The target was the regulatory protein GemA from Alphaproteobacteria, taken as this sequence: MAHTAAWHKANRAIRAACKERHIDEDQRKLIMEDVTGKTSSRDCTAQELESVLDSINGQTQQRHDFKPATKAYVRLIWALWNDLDSRGGVKFDDTRQGLVFFVNKFRSKDKQLADPRQLDWLTYKEATPIIEAIKNMIERLKKGKP

The starting design was a 90-residue minibinder: SKEFKKKKNEITDNFVEKFDKEQKKFEKQLKKIEEKAKKNGKFDPETKKELEKLEEKFDKRLNKLLDKFDKELEKLYKEYQKQKKEEENQ

The predicted pose of the binder on its target:
């Protein structure tokens, strides 16, 4: 019934982690059930909630534990995407998430990026075809009127 | 607005040209390292160190170009905002 300060801290951390990683309530319940056998945080101990938090962070832990410094070629992708957008070439209402959708066209289904901050995980080899594609889209707009 | 779009495009085109030159230089040097690695076997510690140095140099040079590009764009936007405000006051 009564929950400790540790419980409340763990519960808030879970909410923040889910928001950051775009994990909705249904996904959170699945993760929680997998880890604790329970679907409600109310039924969990503080220690069980910390295990849920570790699981949430562990699903992306390799990326977080080894988050690279933003590389120049990622900055370049943003610069080119913003140029494309200024020319009317970005068809997404959310320009930043639109780049994530565009980048995901070059990635396998099991390695899809969820949000703009995850572009920092791109390698140079992965970034190269994306850079060239955006450059080509910009060039088409420059020459779009024969 | 047409004048500012033209200036923005000129700044961007110049930046892309400089990036393409740096990328070409990087790719040429990378190819030499890959050929050396193929001859000596992949994961030679000396070759790995050489690759890391090349990648770091490229990253540094590209960041300098991006920083200059960002400054040129910011200056242009400030001039545009100043001109727009003056037109509204007249």
């Amino acid at each position: 019934m009564a929950h400790t300060a540790a419980w409340h801290k763990a519960n808030r951390a879970i909410r923040a982690a889910c928001k950051e990683r775009h994990i909705d309530e249904d996904q959170r319940k699945l993760i929680m059930e997998d880890v604790t056998g329970k679907t409600s945080s109310r039924d969990c101990t503080a220690q069980e909630l910390e295990s849920v938090l570790d699981s949430i962070n562990g699903q992306t832990q390799q990326r977080h534990d080894f988050k690279p410094a933003t590389k120049a070629y990622v900055r370049l992708i943003w610069a080119l995407w913003n140029d494309l957008d200024s020319r009317g070439g970005v068809k997404f209402d959310d320009t930043r998430q639109g780049l994530v959708f565009f980048v995901n066209k070059f990635r396998s289904k099991d390695k899809q990026l969820a949000d703009p901050r995850q572009l920092d995980w791109l390698t140079y080899k992965e970034a190269t075809p994306i850079i060239e594609a955006i450059k080509n889209m910009i060039e088409r707009l420059k020459k779009g009127k024969p | 607005s047409k004048e500012f779009k033209k200036k923005k495009n000129e700044i961007t085109d110049n930046f892309v040209e400089k990036f393409d030159k740096e990328q070409k230089k990087f790719e040429k040097q990378l190819k030499k390292i890959e050929e050396k690695a193929k001859k000596n076997g992949k994961f030679d510690p000396e070759t790995k160190k050489e690759l890391e140095k090349l990648e770091e140099k490229f990253d540094k040079r590209l960041n300098k170009l991006l920083d200059k590009f960002d400054k040129e764009l910011e200056k242009l936007y400030k001039e545009y905002q100043k001109q727009k405000k003056e037109e509204e006051n007249q």

The site was largely helical, and two binder helices lay against it. The first placed F15 and F19 on target L76, gathered Q23, F26 and E27 around target Y124, and made polar contacts with target S86, R87, K135 and K142. The second covered target A72 and met target R75 with N63, L66, D67 and D70. Each mutant was made from the best design so far, called the working design. All structures and changes in binding were computed rather than measured.

Binding after replacement of D with E at position 67 was predicted to be far worse than that of the working design. D67 had formed a salt bridge with target R75, and the mutant could not be placed reliably on the target. Glutamate keeps the charge but adds a methylene group, so reach probably mattered here.

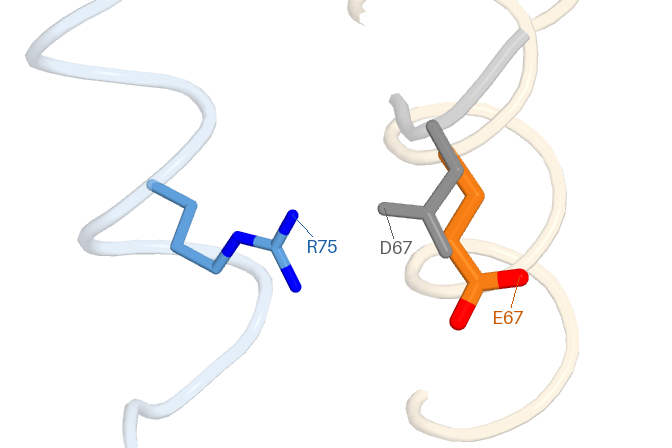
D to E at position 67, with the old side chain in gray, the new one in orange and target R75 in blue. These views use one predicted model apiece and draw its polar contacts as dashes; the discussion ignores those that don't recur across predictions.

With F to A at position 26 and E to F at position 27 in place, the modelled binder fell far short of the working design. Both original residues had rested on target Y124, with E27 also hydrogen bonded to it. A26 only grazed that ring, and F27 found no lasting partner. The binder shifted, and its Q23 and F58 lost the tyrosine too, although neither replacement could be blamed alone.

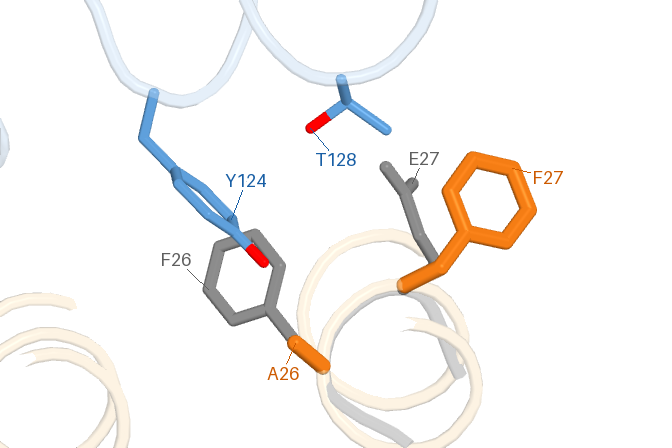
F to A at position 26 and E to F at position 27 near target Y124 and T128, with the old binder overlaid on the new pose.

According to the model, F to L at position 26 probably lowered affinity a great deal. Leucine still touched target Y124, but the binder moved. Its L62 gained contact with target Y73, while hydrogen bonds from E27 to target Y124 and from D59 to the backbone of target A72 disappeared. An aromatic ring may have been needed to seat the helices.

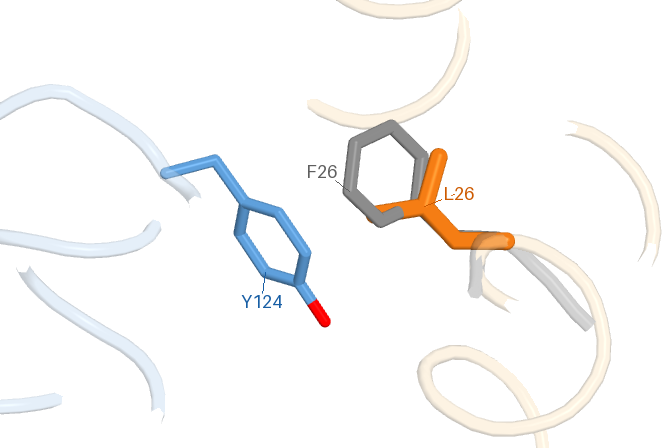
F to L at position 26 beside target Y124, with the old binder overlaid on the new pose.

Relative to the working design, N to H at position 9 with F to Y at position 26 made a roughly equivalent binder in the prediction. N9 had hydrogen bonded to target R87; histidine lay against that arginine and bonded to target S86 instead. Y26 preserved the aromatic contact with target Y124. Neither replacement was kept.

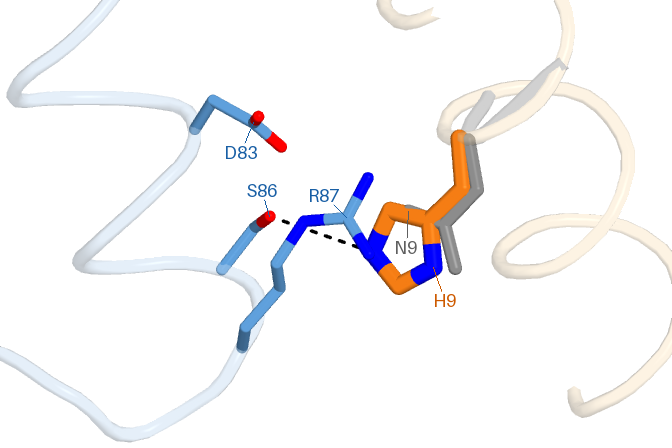
N to H at position 9 near target D83, S86 and R87, with the old binder overlaid on the new pose.

What F to W at position 19 and Q to M at position 23 produced was tighter predicted binding. F19 had contacted target L76, whereas the larger tryptophan also reached target I131 and K135. Methionine exchanged a hydrogen bond to target Y124 for nonpolar packing on it. Along the same helix, binder T12 left target D83 to bond with target R87, N9 met target K142, and K8 came near the like charge of R87. Broader hydrophobic contact plausibly explained the gain, though the replacements were not tested separately. This mutant became the working design.

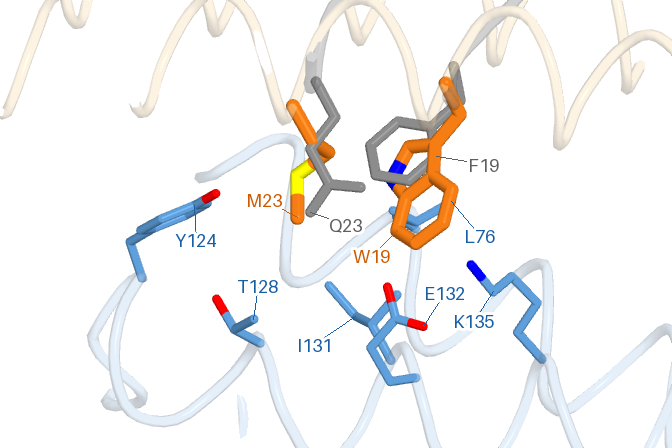
F to W at position 19 and Q to M at position 23 among target L76, Y124, I131 and K135.

D to E at position 13 with E to P at position 27, compared with the working design, produced much looser computed binding. E13 retained the salt bridge to target K142, but proline lost the hydrogen bond and most of the packing at target Y124. Binder W19 also traded target I131 and K135 for A72 and Y73. Proline disrupts helices, making it a likely but unproven cause.

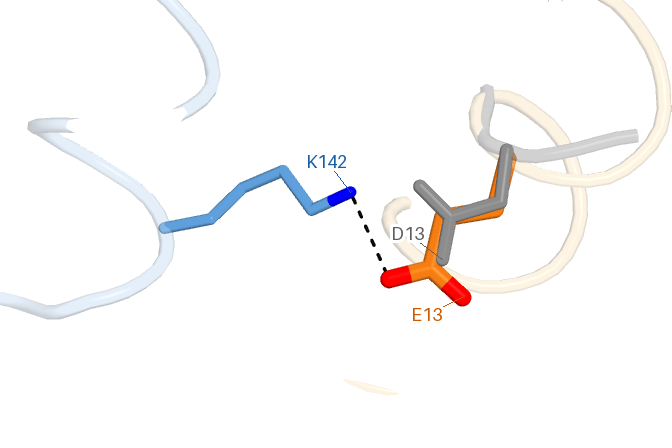
D to E at position 13 beside target K142, with the old binder overlaid on the new pose.

Binding after N to Q at position 9 and D to A at position 13 was expected to be far worse than that of the working design. No dependable complex emerged. Alanine removed the charge that had paired with target K142, albeit close to the acidic target E139, while glutamine lengthened a side chain that had bonded to target R87. Either change could have contributed.

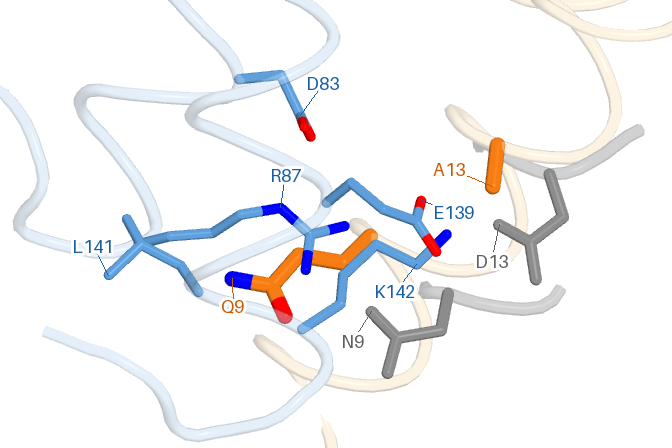
N to Q at position 9 and D to A at position 13 near target R87, E139 and K142, with the mutant overlaid on the earlier pose.

With D to T at position 20 in place, the binder was predicted to outbind the working design. D20 had formed a salt bridge with target K135 but also sat near target E132. Threonine made no persistent target contact, and binder W19 now reached target L80 as well. Relief of charge repulsion and better seating of the tryptophan may have outweighed the lost bridge. T20 joined W19 and M23 in the working design.

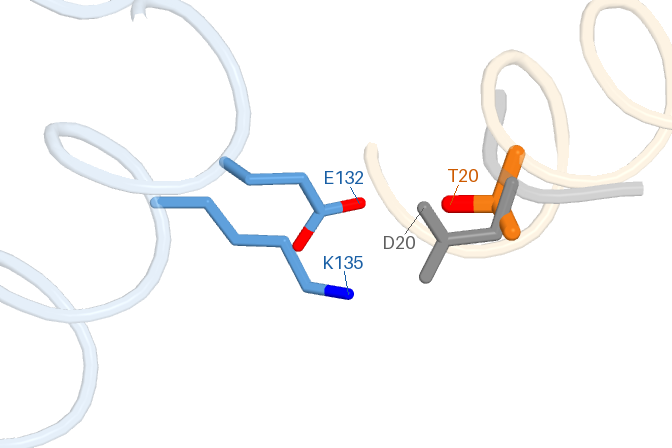
D to T at position 20 near target E132 and K135.

In the model, N to H at position 9 with N to A at position 63 probably reduced affinity sharply. Histidine again bonded to target S86 in place of R87, and binder K8 and T12 lost their hydrogen bonds to those residues. On the second helix, alanine gave up the hydrogen bonding of N63 to target R75 and scarcely reached target A72. New contacts, including a salt bridge from binder D13 to target R87, evidently did not compensate.

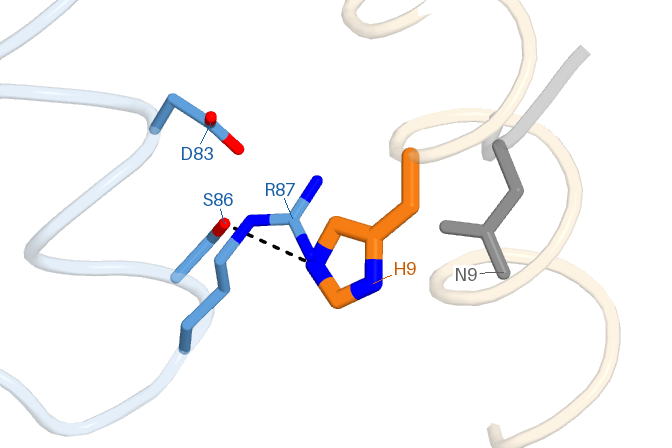
N to H at position 9 beside target D83, S86 and R87, with the old binder overlaid on the new pose.

Relative to the working design, N to H at position 9 alone made a much poorer predicted binder. Histidine leaned on target R87 without hydrogen bonding, and binder K8 and T12 again lost their bonds to target S86 and R87. Those neighboring bonds had survived when H9 was tolerated alongside Y26 in the starting design, suggesting that its cost depended on the surrounding sequence.

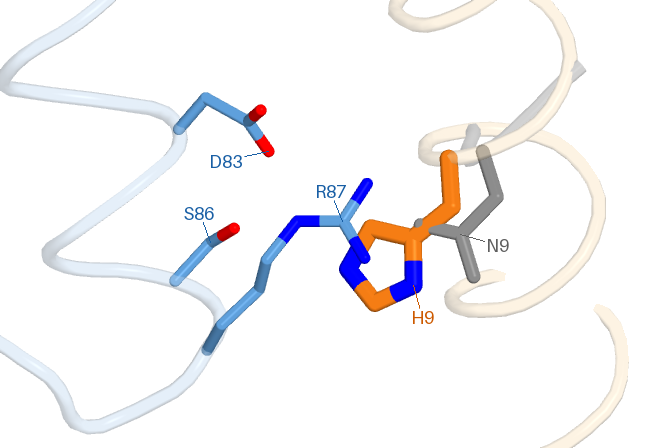
N to H at position 9 with target D83, S86 and R87, the old binder overlaid on the new pose.

What L to F at position 66 produced was far weaker computed binding. Leucine on the second helix had fitted against target A72, R75 and L76, and the mutant had no convincing bound arrangement. The larger, rigid ring probably did not fit that space.

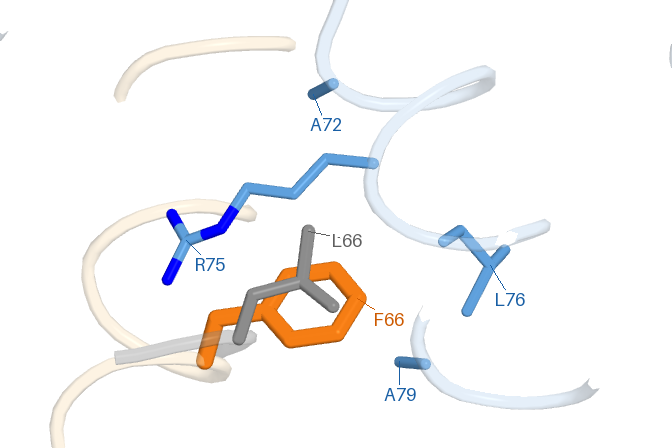
L to F at position 66 among target A72, R75, L76 and A79, with the mutant overlaid on the earlier pose.

F to Y at position 26, compared with the working design, produced about equivalent predicted binding. Both rings lay against target Y124, consistent with a position that favored an aromatic side chain and gained little from a hydroxyl. F26 was retained.

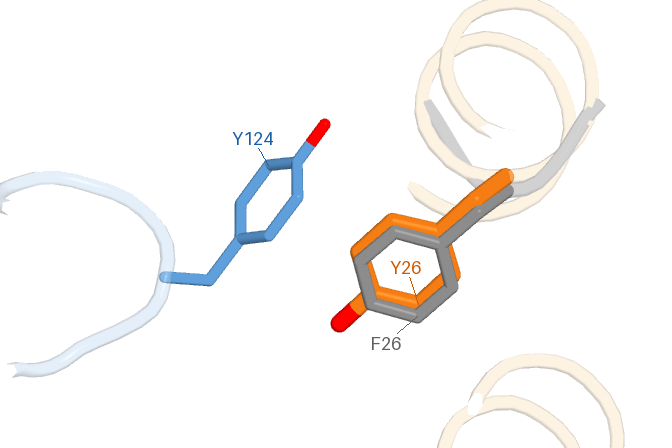
F to Y at position 26 beside target Y124.

Binding after L to A at binder position 76 was modelled as far worse than that of the working design. Neither side chain at this second-helix position had a stable target contact, so direct contacts did not explain the result. Elsewhere, binder N9 lost target K142 and T12 lost its bond to target R87. The leucine may have supported the binder's own fold.

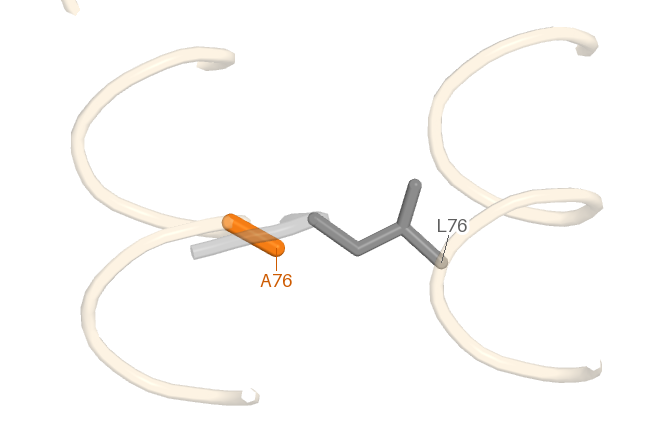
L to A at binder position 76, with no target residue close enough to draw.

With N to V at position 63 in place, the binder was expected to underperform the working design by a wide margin. N63 had touched target A72 and hydrogen bonded to target R75, and the mutant's placement was uncertain. Valine, like the earlier alanine, lacks a polar side chain, which suggested that the amide mattered.

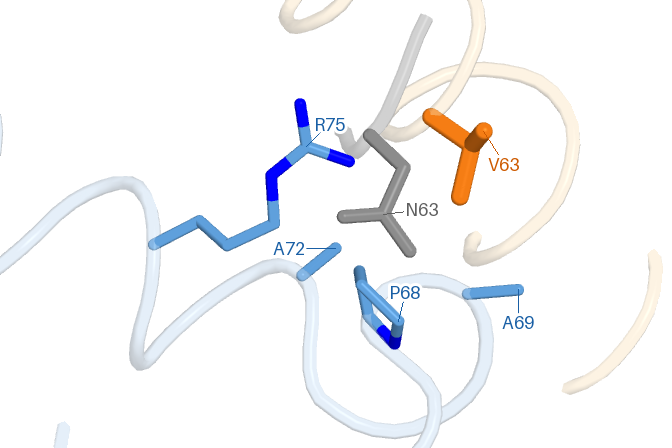
N to V at position 63 near target P68, A69, A72 and R75.

By the model's estimate, N to Q at position 9 alone probably lowered affinity greatly. Glutamine touched target R87 but no longer bonded to it. Binder K8 and T12 lost their hydrogen bonds, and W19 lost target L80. As with histidine in this background, a larger residue seemed to unsettle the local polar network.

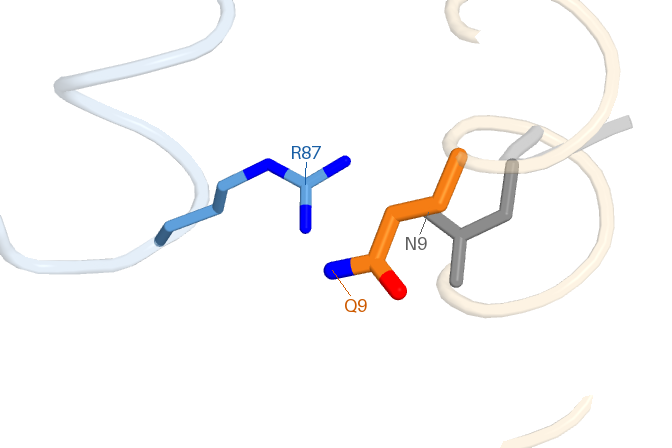
N to Q at position 9 beside target R87, with the old binder overlaid on the new pose.

Relative to the working design, Y to F at position 77 made an essentially equivalent predicted binder. Neither ring, on the second helix, engaged the target consistently, so the hydroxyl appeared dispensable. Binder M23 gained contact with target I131, but the replacement was not carried forward.

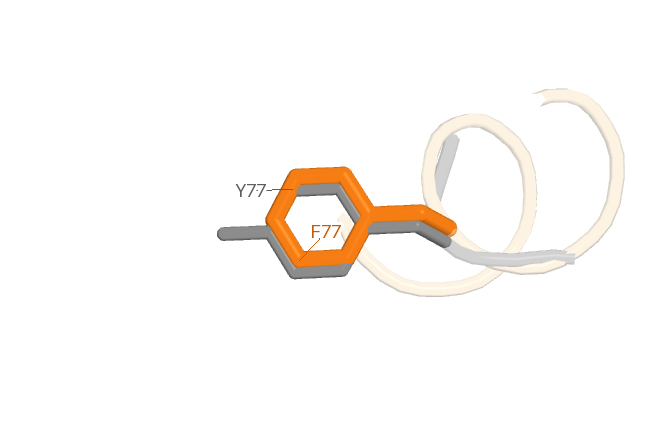
Y to F at position 77, with no target residue close enough to draw.

What D to Y at position 67 and D to Q at position 70 produced was much weaker modelled binding. Both aspartates had formed salt bridges with target R75, and without them no reliable complex was found. Removing the negative charges around that arginine was a likely cause, though the bulk of tyrosine could also have interfered.

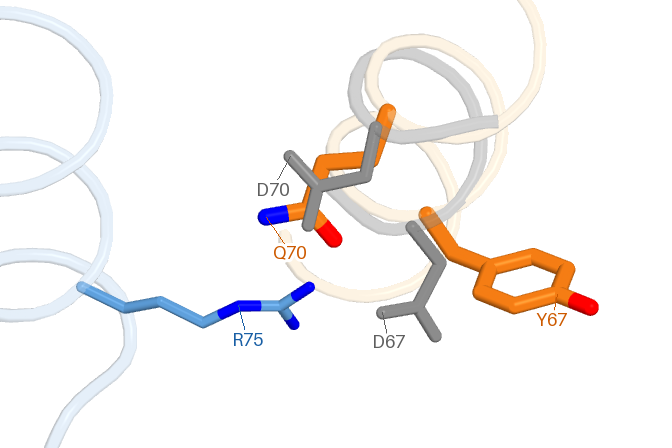
D to Y at position 67 and D to Q at position 70 near target R75, with the mutant overlaid on the earlier pose.

N to K at position 40, compared with the working design, produced much the same computed binding. This first-helix position had no regular target partner before or after, which probably explained why the added charge was tolerated. N40 stayed.

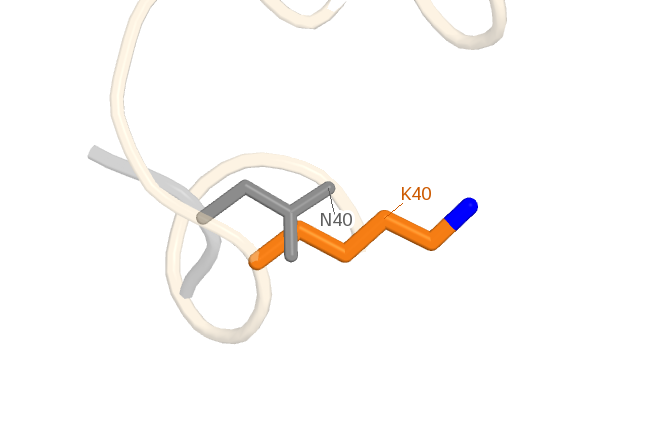
N to K at position 40, with no target residue close enough to draw.

Binding after M to V at position 23 was predicted to be far worse than that of the working design. Methionine had packed against target Y124, which the shorter, branched valine hardly reached. Hydrophobic character without sufficient length was apparently not enough.

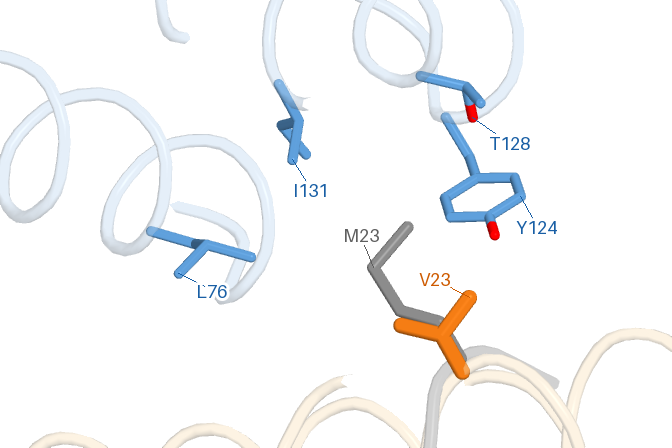
M to V at position 23 near target L76, Y124, T128 and I131.

The best design overall carried F to W at position 19, Q to M at position 23 and D to T at position 20. Its interface was modelled with confidence, and it was predicted to bind far better than the starting design.

Its sequence was: SKEFKKKKNEITDNFVEKWTKEMKKFEKQLKKIEEKAKKNGKFDPETKKELEKLEEKFDKRLNKLLDKFDKELEKLYKEYQKQKKEEENQ

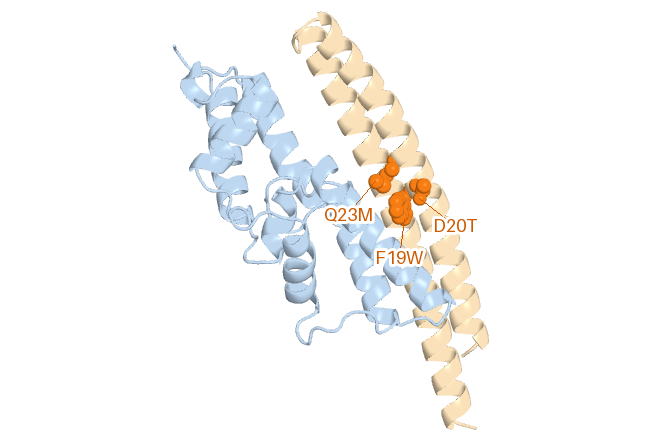
The whole final complex, with the target in pale blue, the binder in pale orange and the side chains that differ from the start as orange spheres.

Taken together, the predictions favored large nonpolar side chains in the middle of the binder's first helix. Tryptophan at position 19 spanned target L76, L80, I131 and K135, while methionine at 23 and an aromatic ring at 26 joined E27 around target Y124. Neutral threonine was preferred to aspartate at position 20, near target E132. Toward the start of that helix, the favored arrangement kept N9 and T12 hydrogen bonded to target R87 and D13 paired with target K142.

On the second helix, the predictions favored the original residues around target A72 and R75: asparagine at 63, leucine at 66 and short acidic side chains at 67 and 70. They argued against extra length or bulk at 66 and 67, and at 9 in the improved design, against smaller side chains at 23 and 26, and probably against proline at 27. They also favored keeping the binder's own L76, even though it had no lasting contact with the target.